# Refining a minibinder against a bacterial plasmid stabilization protein

The target is a bacterial plasmid stabilization protein, or possibly one domain of it: MRVVYHPDAEAELTEAALYYDQRVPGLGDSFLRAFESALAEIEKQPQWWPIVEGDLRYRSLRRFPYAVYYRIVDDELRILVVKHHKRHPDYWRYRLRDER

The starting design is a helical minibinder of 93 residues: DKEKRELFKEIVKRIDELAEEGLNPELHPLYYILMGALFLKAQNPGSEKYDKKIEEIKKEMREELIKDLGLSDKEVDDFFEVAEKEVEEELKQ

Here is the predicted structure of the unmutated complex.
């Protein structure tokens, strides 16, 4: 299954990794590995994880206060949001229109 | 130690509640940064690479835990002791 990122989700991933690495060298890599582990779980069972709304689902990362929001469209796994737990629950909604 | 683990759980819950209320925005991220640093240290046994950073984070957290949660120095020591044990147990999985 091909993995496709919304540009702002890719930016969130990069920003989080940089933030953690600036706090502790190596922690950015730990964050990226936690993201990769969550992505691997999603790829194994894409329809197993909880629904946020419609066809949008999410999977939390281990050890970090983030979740991956995704949907499946035409055999593509589309990463829509890499969301910090404490960020407003609706800030990403404009991205639903970007994807069509 | 059962009592220390219950206190740890209550402190983590309170840290989350403070973040949700906007009352101490720094403590929640410090907790996750501490746990991440402890995990990195546990993955590199014998290394001193992370020790200074861990002590800096602990010092900052101690100030906030005492100030905003009213913990004693002993309760903060117990919190860090359990945090290290939790990380070691997670690594074994």
């Amino acid at each position: 299954m091909r993995v496709v990122y919304h540009p702002d989700a890719e930016a969130e991933l990069t920003e989080a990794a940089l933030y953690y690495d600036q706090r502790v060298p190596g922690l950015g890599d730990s964050f990226l590995r936690a993201f990769e582990s969550a992505l691997a779980e999603i790829e194994k069972q894409p329809q197993w994880w909880p629904i946020v709304e419609g066809d949008l689902r999410y999977r939390s990362l281990r050890r970090f206060p983030y979740a991956v929001y995704y949907r499946i469209v035409d055999d593509e796994l589309r990463i829509l949001v890499v969301k910090h737990h404490k960020r407003h629950p609706d800030y990403w909604r404009y991205r639903l229109r970007d994807e069509r | 130690d059962k009592e220390k683990r219950e206190l740890f759980k209550e402190i983590v819950k309170r840290i989350d509640e403070l973040a949700e209320e906007g009352l101490n925005p720094e403590l929640h991220p410090l907790y996750y940064i501490l746990m991440g640093a402890l995990f990195l240290k546990a993955q590199n046994p014998g290394s001193e690479k992370y020790d200074k950073k861990i002590e800096e984070i602990k010092k900052e957290m101690r100030e906030e835990l005492i100030k905003d949660l009213g913990l004693s120095d002993k309760e903060v020591d117990d919190f860090f002791e359990v945090a290290e044990k939790e990380v070691e147990e997670e690594l074994k999985q």

Nothing here was tested at the bench, so all structures and effects on binding are computed predictions.

The binder's second helix supplies most of the contacts. Its His28 rests against target Pro65 and Lys86, Tyr32 against the Arg63–Pro65 loop, and Phe39 against Arg63. Binder Ile33 meets target Tyr19, Tyr20 and Arg23, while Ala37 and the third helix's Tyr50 meet Val24, and Leu40 covers Gly26 and Leu27. Salt bridges join binder Asp16 and Glu20 to target Lys86, and binder Glu90 to target Arg62 and Arg63.

Each round alters the incumbent, the best design so far, and is compared with it. Substitutions always refer to binder residues.

## Round 1: Leu40→Asn

Leu40→Asn is flagged as probably binding more loosely than the incumbent. Leucine lies against target Gly26 and Leu27, whereas asparagine gives up those contacts and hydrogen-bonds to target Ser30. An exposed hydrogen bond competes with water, so it may not repay the lost nonpolar packing. Leu40 stays.

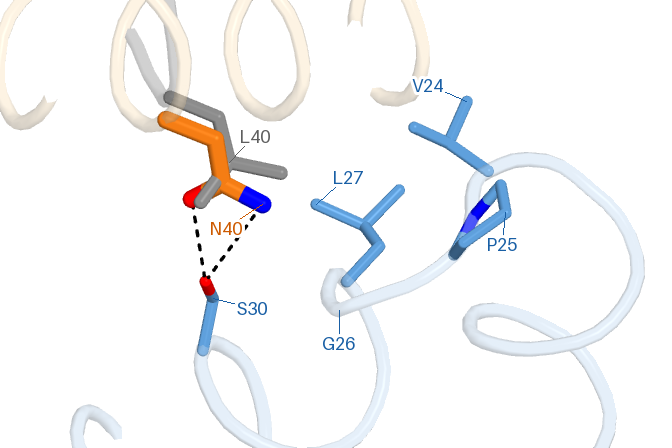
Leu40→Asn near target Gly26, Leu27 and Ser30, with the old side chain gray, the new one orange and target residues blue. Here and below, any dashes link polar atoms that lie close in one sampled model; the text follows the consensus of the predictions, so the two can differ.

## Round 2: Tyr50→Leu

For Tyr50→Leu, the predicted binding is essentially unchanged. The smaller leucine only grazes target Val24, and binder Leu40 loses touch with target Leu27. This edge of the interface seems to tolerate some slack, but the substitution is not kept.

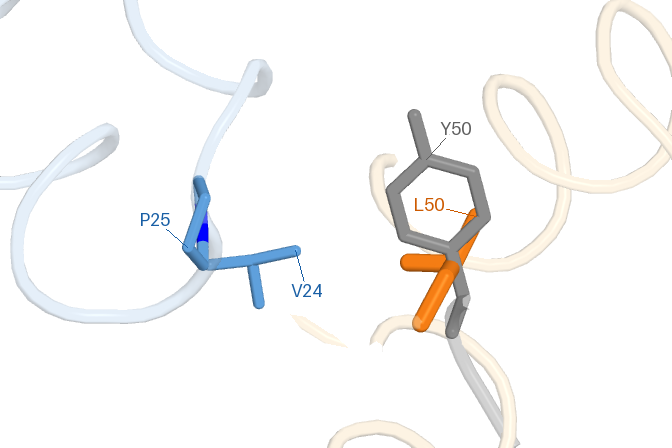
Tyr50→Leu beside target Val24 and Pro25.

## Round 3: Glu20→Trp/Tyr32→Leu

After Glu20→Trp/Tyr32→Leu, the binder is expected to bind far more loosely. It can no longer be placed reliably on the target, so the new contacts are unknown. The pair removes both the charge that meets target Lys86 and the ring that lies along Arg63, Phe64 and Pro65. Either loss could be responsible, and both substitutions are dropped.

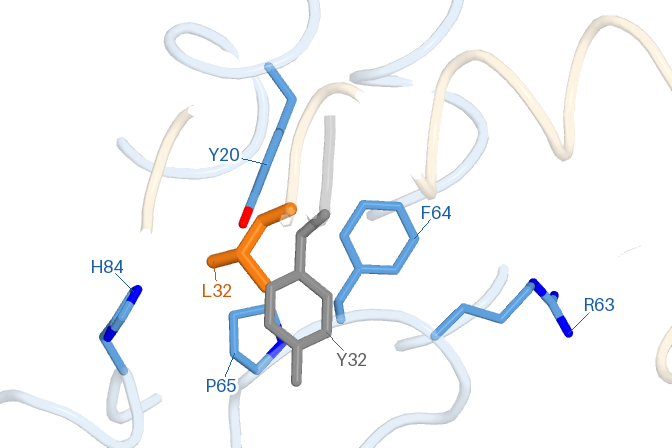
Tyr32→Leu with target Tyr20, Arg63, Phe64, Pro65 and His84.

## Round 4: Ala19→Val

Ala19→Val is classed as lowering predicted affinity. Alanine in the first helix just brushes target Lys86, and valine presses against it more fully. Extra contact need not help: the bulk may crowd a lysine already engaged by binder Asp16 and Glu20. Ala19 remains.

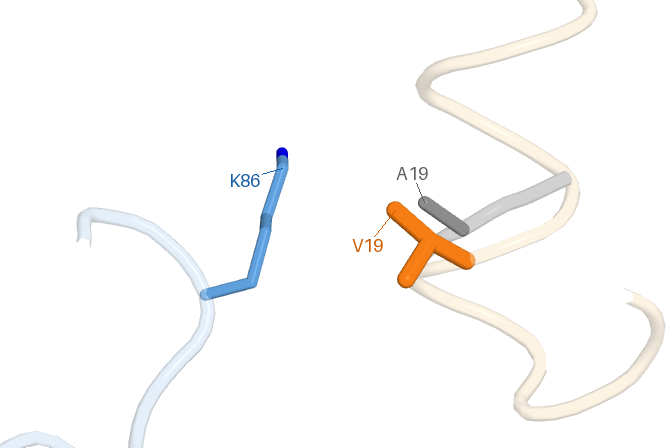
Ala19→Val next to target Lys86.

## Round 5: His28→Tyr/Tyr32→Phe

The model flags His28→Tyr/Tyr32→Phe as probably tighter than the incumbent. Tyr28 keeps histidine's contacts with target Pro65 and Lys86, reaches His84 and hydrogen-bonds to His85. Phe32 occupies the same Arg63–Pro65 surface as before, without the hydroxyl. The longer reach of Tyr28 is a plausible explanation, though neither substitution is tested alone. This variant becomes the incumbent.

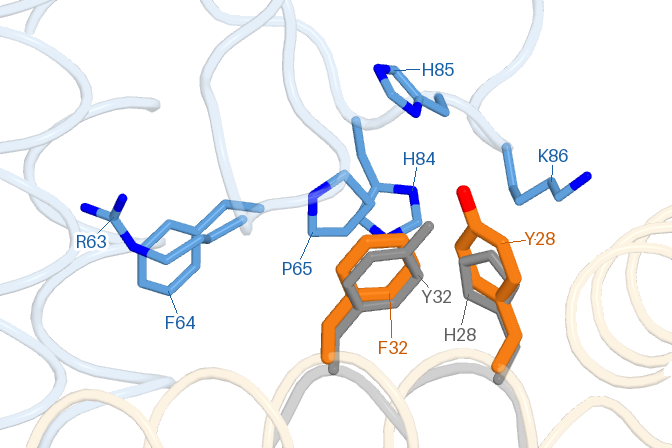
His28→Tyr/Tyr32→Phe among target Arg63–Pro65 and His84–Lys86.

## Round 6: Pro25→Leu/Ser72→Thr

With Pro25→Leu/Ser72→Thr, the binding prediction stays about level. Neither position, one in the second helix and one in a loop, engages the target before or after. Binder Tyr28 loses its hydrogen bond to target His85, hinting that this bond contributes little. The incumbent stands.

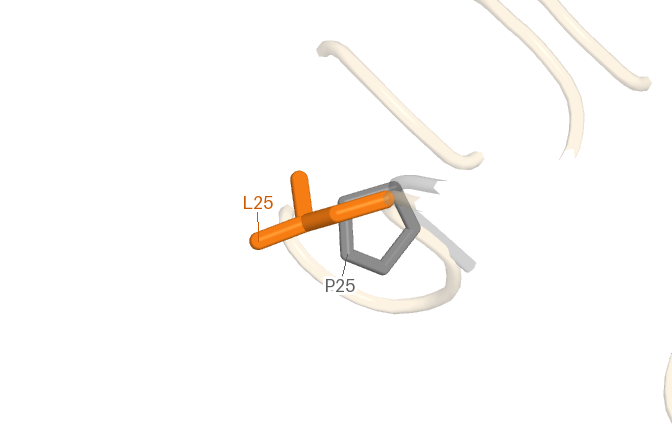
Pro25→Leu, with no target residue close enough to draw.

## Round 7: Leu7→Glu/Phe32→Tyr

After Leu7→Glu/Phe32→Tyr, the binder is predicted to bind much as before. Position 7 is off the interface, and the restored tyrosine meets the same target Arg63, Phe64 and Pro65. Either ring appears acceptable, even though binder Tyr28 again loses its bond to target His85. Neither substitution is retained.

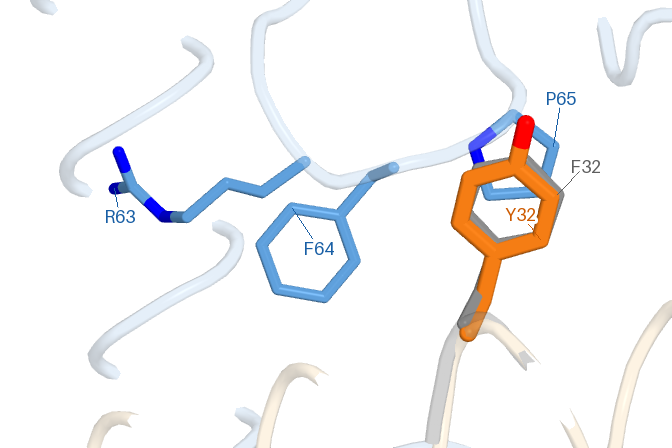
Phe32→Tyr against target Arg63, Phe64 and Pro65.

## Round 8: Glu10→Ser/Asp16→Glu

Glu10→Ser/Asp16→Glu is rated as sharply lowering predicted affinity. Position 10 has no lasting target contact. Asp16 holds target Lys86 through a salt bridge and a backbone hydrogen bond, but glutamate hardly reaches a contact with it, despite having the same charge. Side-chain length probably matters here, although the paired change leaves some doubt. A new salt bridge from binder Glu60 to target Arg23 does not compensate, and the variant is discarded.

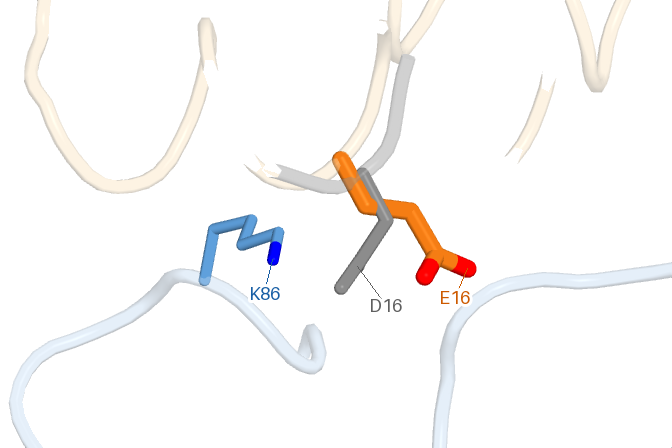
Asp16→Glu beside target Lys86.

## Round 9: Pro29→Asp

Pro29→Asp is flagged as probably binding more tightly than the incumbent. Proline in the second helix only skims target Tyr19, while aspartate hydrogen-bonds to target His84. The salt bridge between binder Glu60 and target Arg23 also appears. A carboxylate is a good partner for histidine, and removing proline may relax the helix, so the gain could have several sources. Asp29 joins the incumbent.

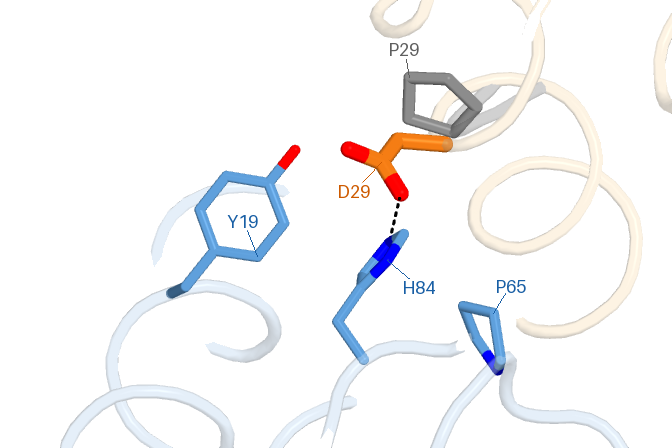
Pro29→Asp with target Tyr19, Pro65 and His84.

## Round 10: Asp16→Tyr/Glu90→Lys

For Asp16→Tyr/Glu90→Lys, the computed verdict is much weaker binding. The salt bridges to target Lys86 and Arg63 both disappear, and neither new side chain settles against the target. Lys90 also brings positive charge toward an arginine-bearing loop, which may add repulsion. The two effects cannot be separated, and both acids stay.

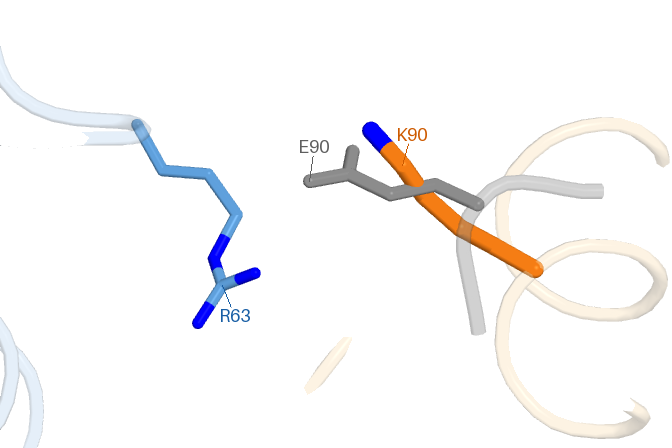
Glu90→Lys near target Arg63.

## Round 11: Glu17→Arg/Ile57→Leu

After Glu17→Arg/Ile57→Leu, binding is expected to hold steady. Position 17 remains clear of the target. In the third helix, Ile57 grazes target Val24, and leucine grazes Arg23 as well. Binder Lys53 gains contact with Val24, while Tyr28 loses its bond to target His85. These small shifts seem to add up to little, and the incumbent remains.

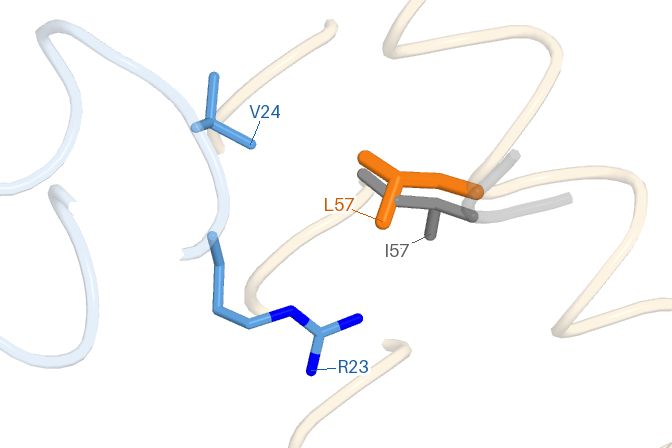
Ile57→Leu near target Arg23 and Val24.

## Round 12: Ile66→Lys/Ala83→Met

Ile66→Lys/Ala83→Met is classed as preserving predicted affinity. These positions in the third and fourth helices make no sustained contact with the target in either form, which probably explains why added charge and bulk go unnoticed. Neither is adopted.

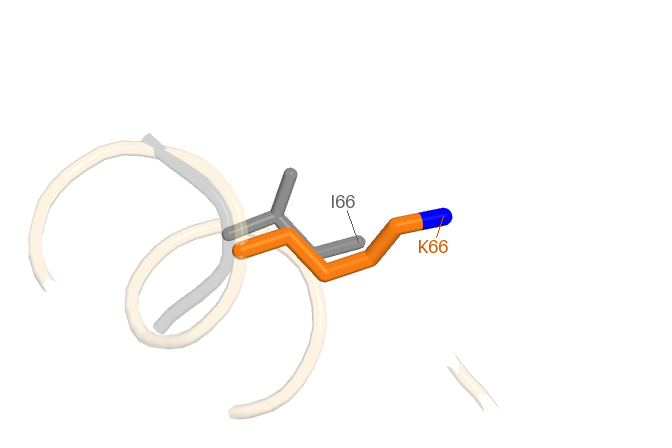
Ile66→Lys, with no target residue in drawing range.

## Round 13: Lys92→Ala

The model finds Lys92→Ala probably indistinguishable from the incumbent. This residue sits at the end of the fourth helix, where neither lysine nor alanine engages the target, so its charge seems dispensable. The incumbent is unchanged.

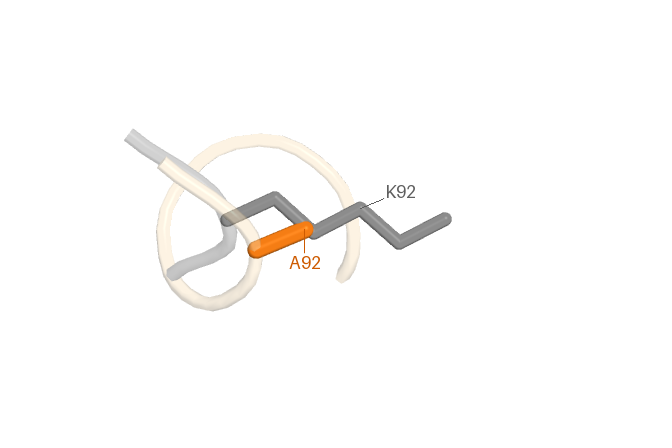
Lys92→Ala, with no target residue near enough to show.

## Round 14: Asp16→Pro

With Asp16→Pro, the prediction is weaker binding. The salt bridge to target Lys86 gives way to a glancing contact. Proline can also distort the first helix, but the lost bridge is a feature shared by every replacement tried here. Asp16 is kept.

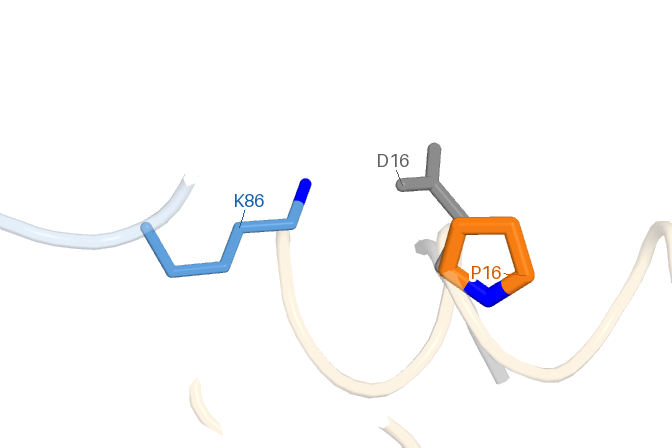
Asp16→Pro next to target Lys86.

## Round 15: Lys58→Gln

After Lys58→Gln, the modelled binder likely binds as before. Neither side chain at this third-helix position holds on to the target, so removing the charge costs no interface contact. Lys58 stays.

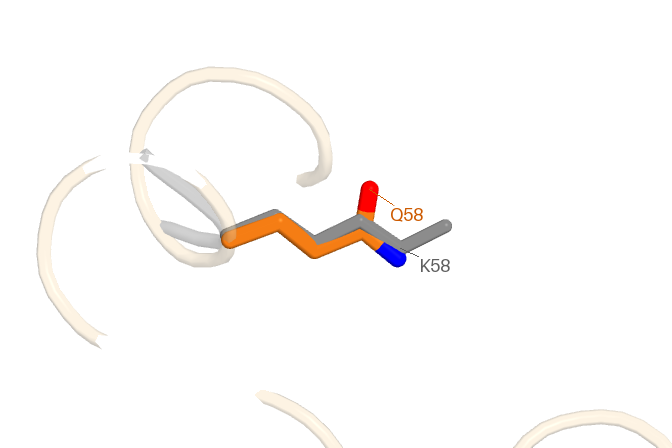
Lys58→Gln, with no target residue close enough to draw.

## Round 16: Leu23→Lys/Ile66→Lys

Leu23→Lys/Ile66→Lys is rated as leaving predicted affinity intact. Both the loop position 23 and the helical position 66 stay off the interface, and the added lysines find no target partner. The pair is not carried forward.

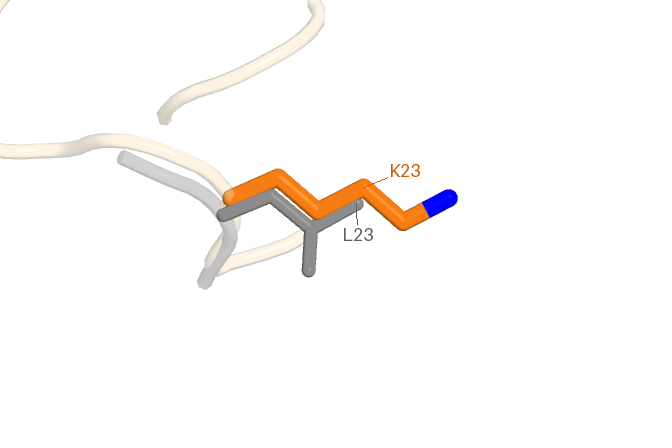
Leu23→Lys, with no target residue in drawing range.

## Round 17: Leu40→Phe/Glu60→Lys

Leu40→Phe/Glu60→Lys is flagged as probably binding far more loosely than the incumbent. Phenylalanine keeps the contact with target Gly26 but loses Leu27, and Lys60 cannot form glutamate's salt bridge to target Arg23. A poorly fitting ring, the charge reversal or both could explain the drop. The variant is set aside.

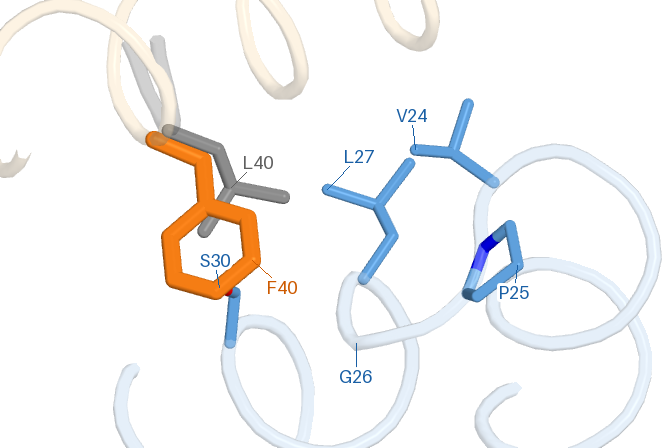
Leu40→Phe with target Val24–Leu27 and Ser30.

## Round 18: Ala19→Glu

For Ala19→Glu, the computed result is much weaker binding. In the incumbent, alanine now rests against target Lys86. Glutamate does too, but forms no salt bridge, so the contacts alone do not explain the loss. As with valine, crowding is plausible, perhaps compounded by repulsion from binder Asp16 and Glu20. Ala19 is retained.

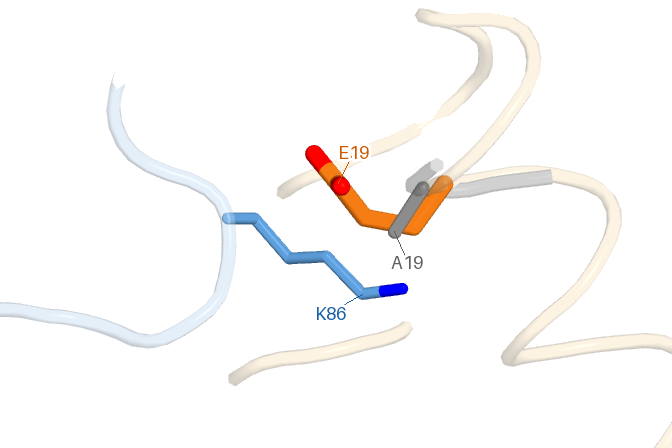
Ala19→Glu beside target Lys86.

## The final design

The best design carries His28→Tyr/Pro29→Asp/Tyr32→Phe. It is predicted to bind far better than the starting design, with a confidently modelled interface.

Its sequence is: DKEKRELFKEIVKRIDELAEEGLNPELYDLYFILMGALFLKAQNPGSEKYDKKIEEIKKEMREELIKDLGLSDKEVDDFFEVAEKEVEEELKQ

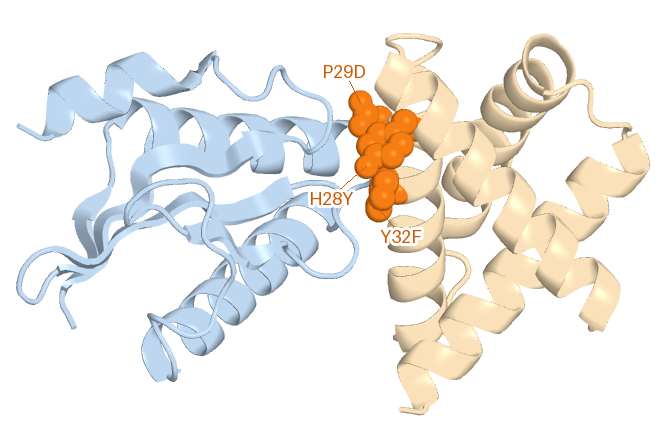
The final complex, with the target pale blue, the binder pale orange and side chains that differ from the start as orange spheres.

## What this target wants from a binder

The predictions favor acidic side chains opposite the target's basic residues: Asp16 and Glu20 for Lys86, Glu60 for Arg23, and Glu90 for Arg63. The evidence is clearest for Asp16, since the other three were changed only in pairs. Nearby, binder position 19 does best as a small alanine.

Along the binder's second helix, they favor Tyr28 reaching target Pro65 and His84–Lys86, Asp29 hydrogen-bonding to His84, and phenylalanine or tyrosine at 32 against Arg63–Pro65. Leucine is the best residue tried at 40, where it covers target Gly26 and Leu27. Binder Ile33, Ala37 and Phe39 supply further nonpolar contact but were never varied.

The predictions argue against reversing the interface charges, enlarging Ala19, making position 40 polar, or assuming that glutamate can stand in for Asp16. Substitutions at the rim or away from the target mostly leave predicted binding where it was.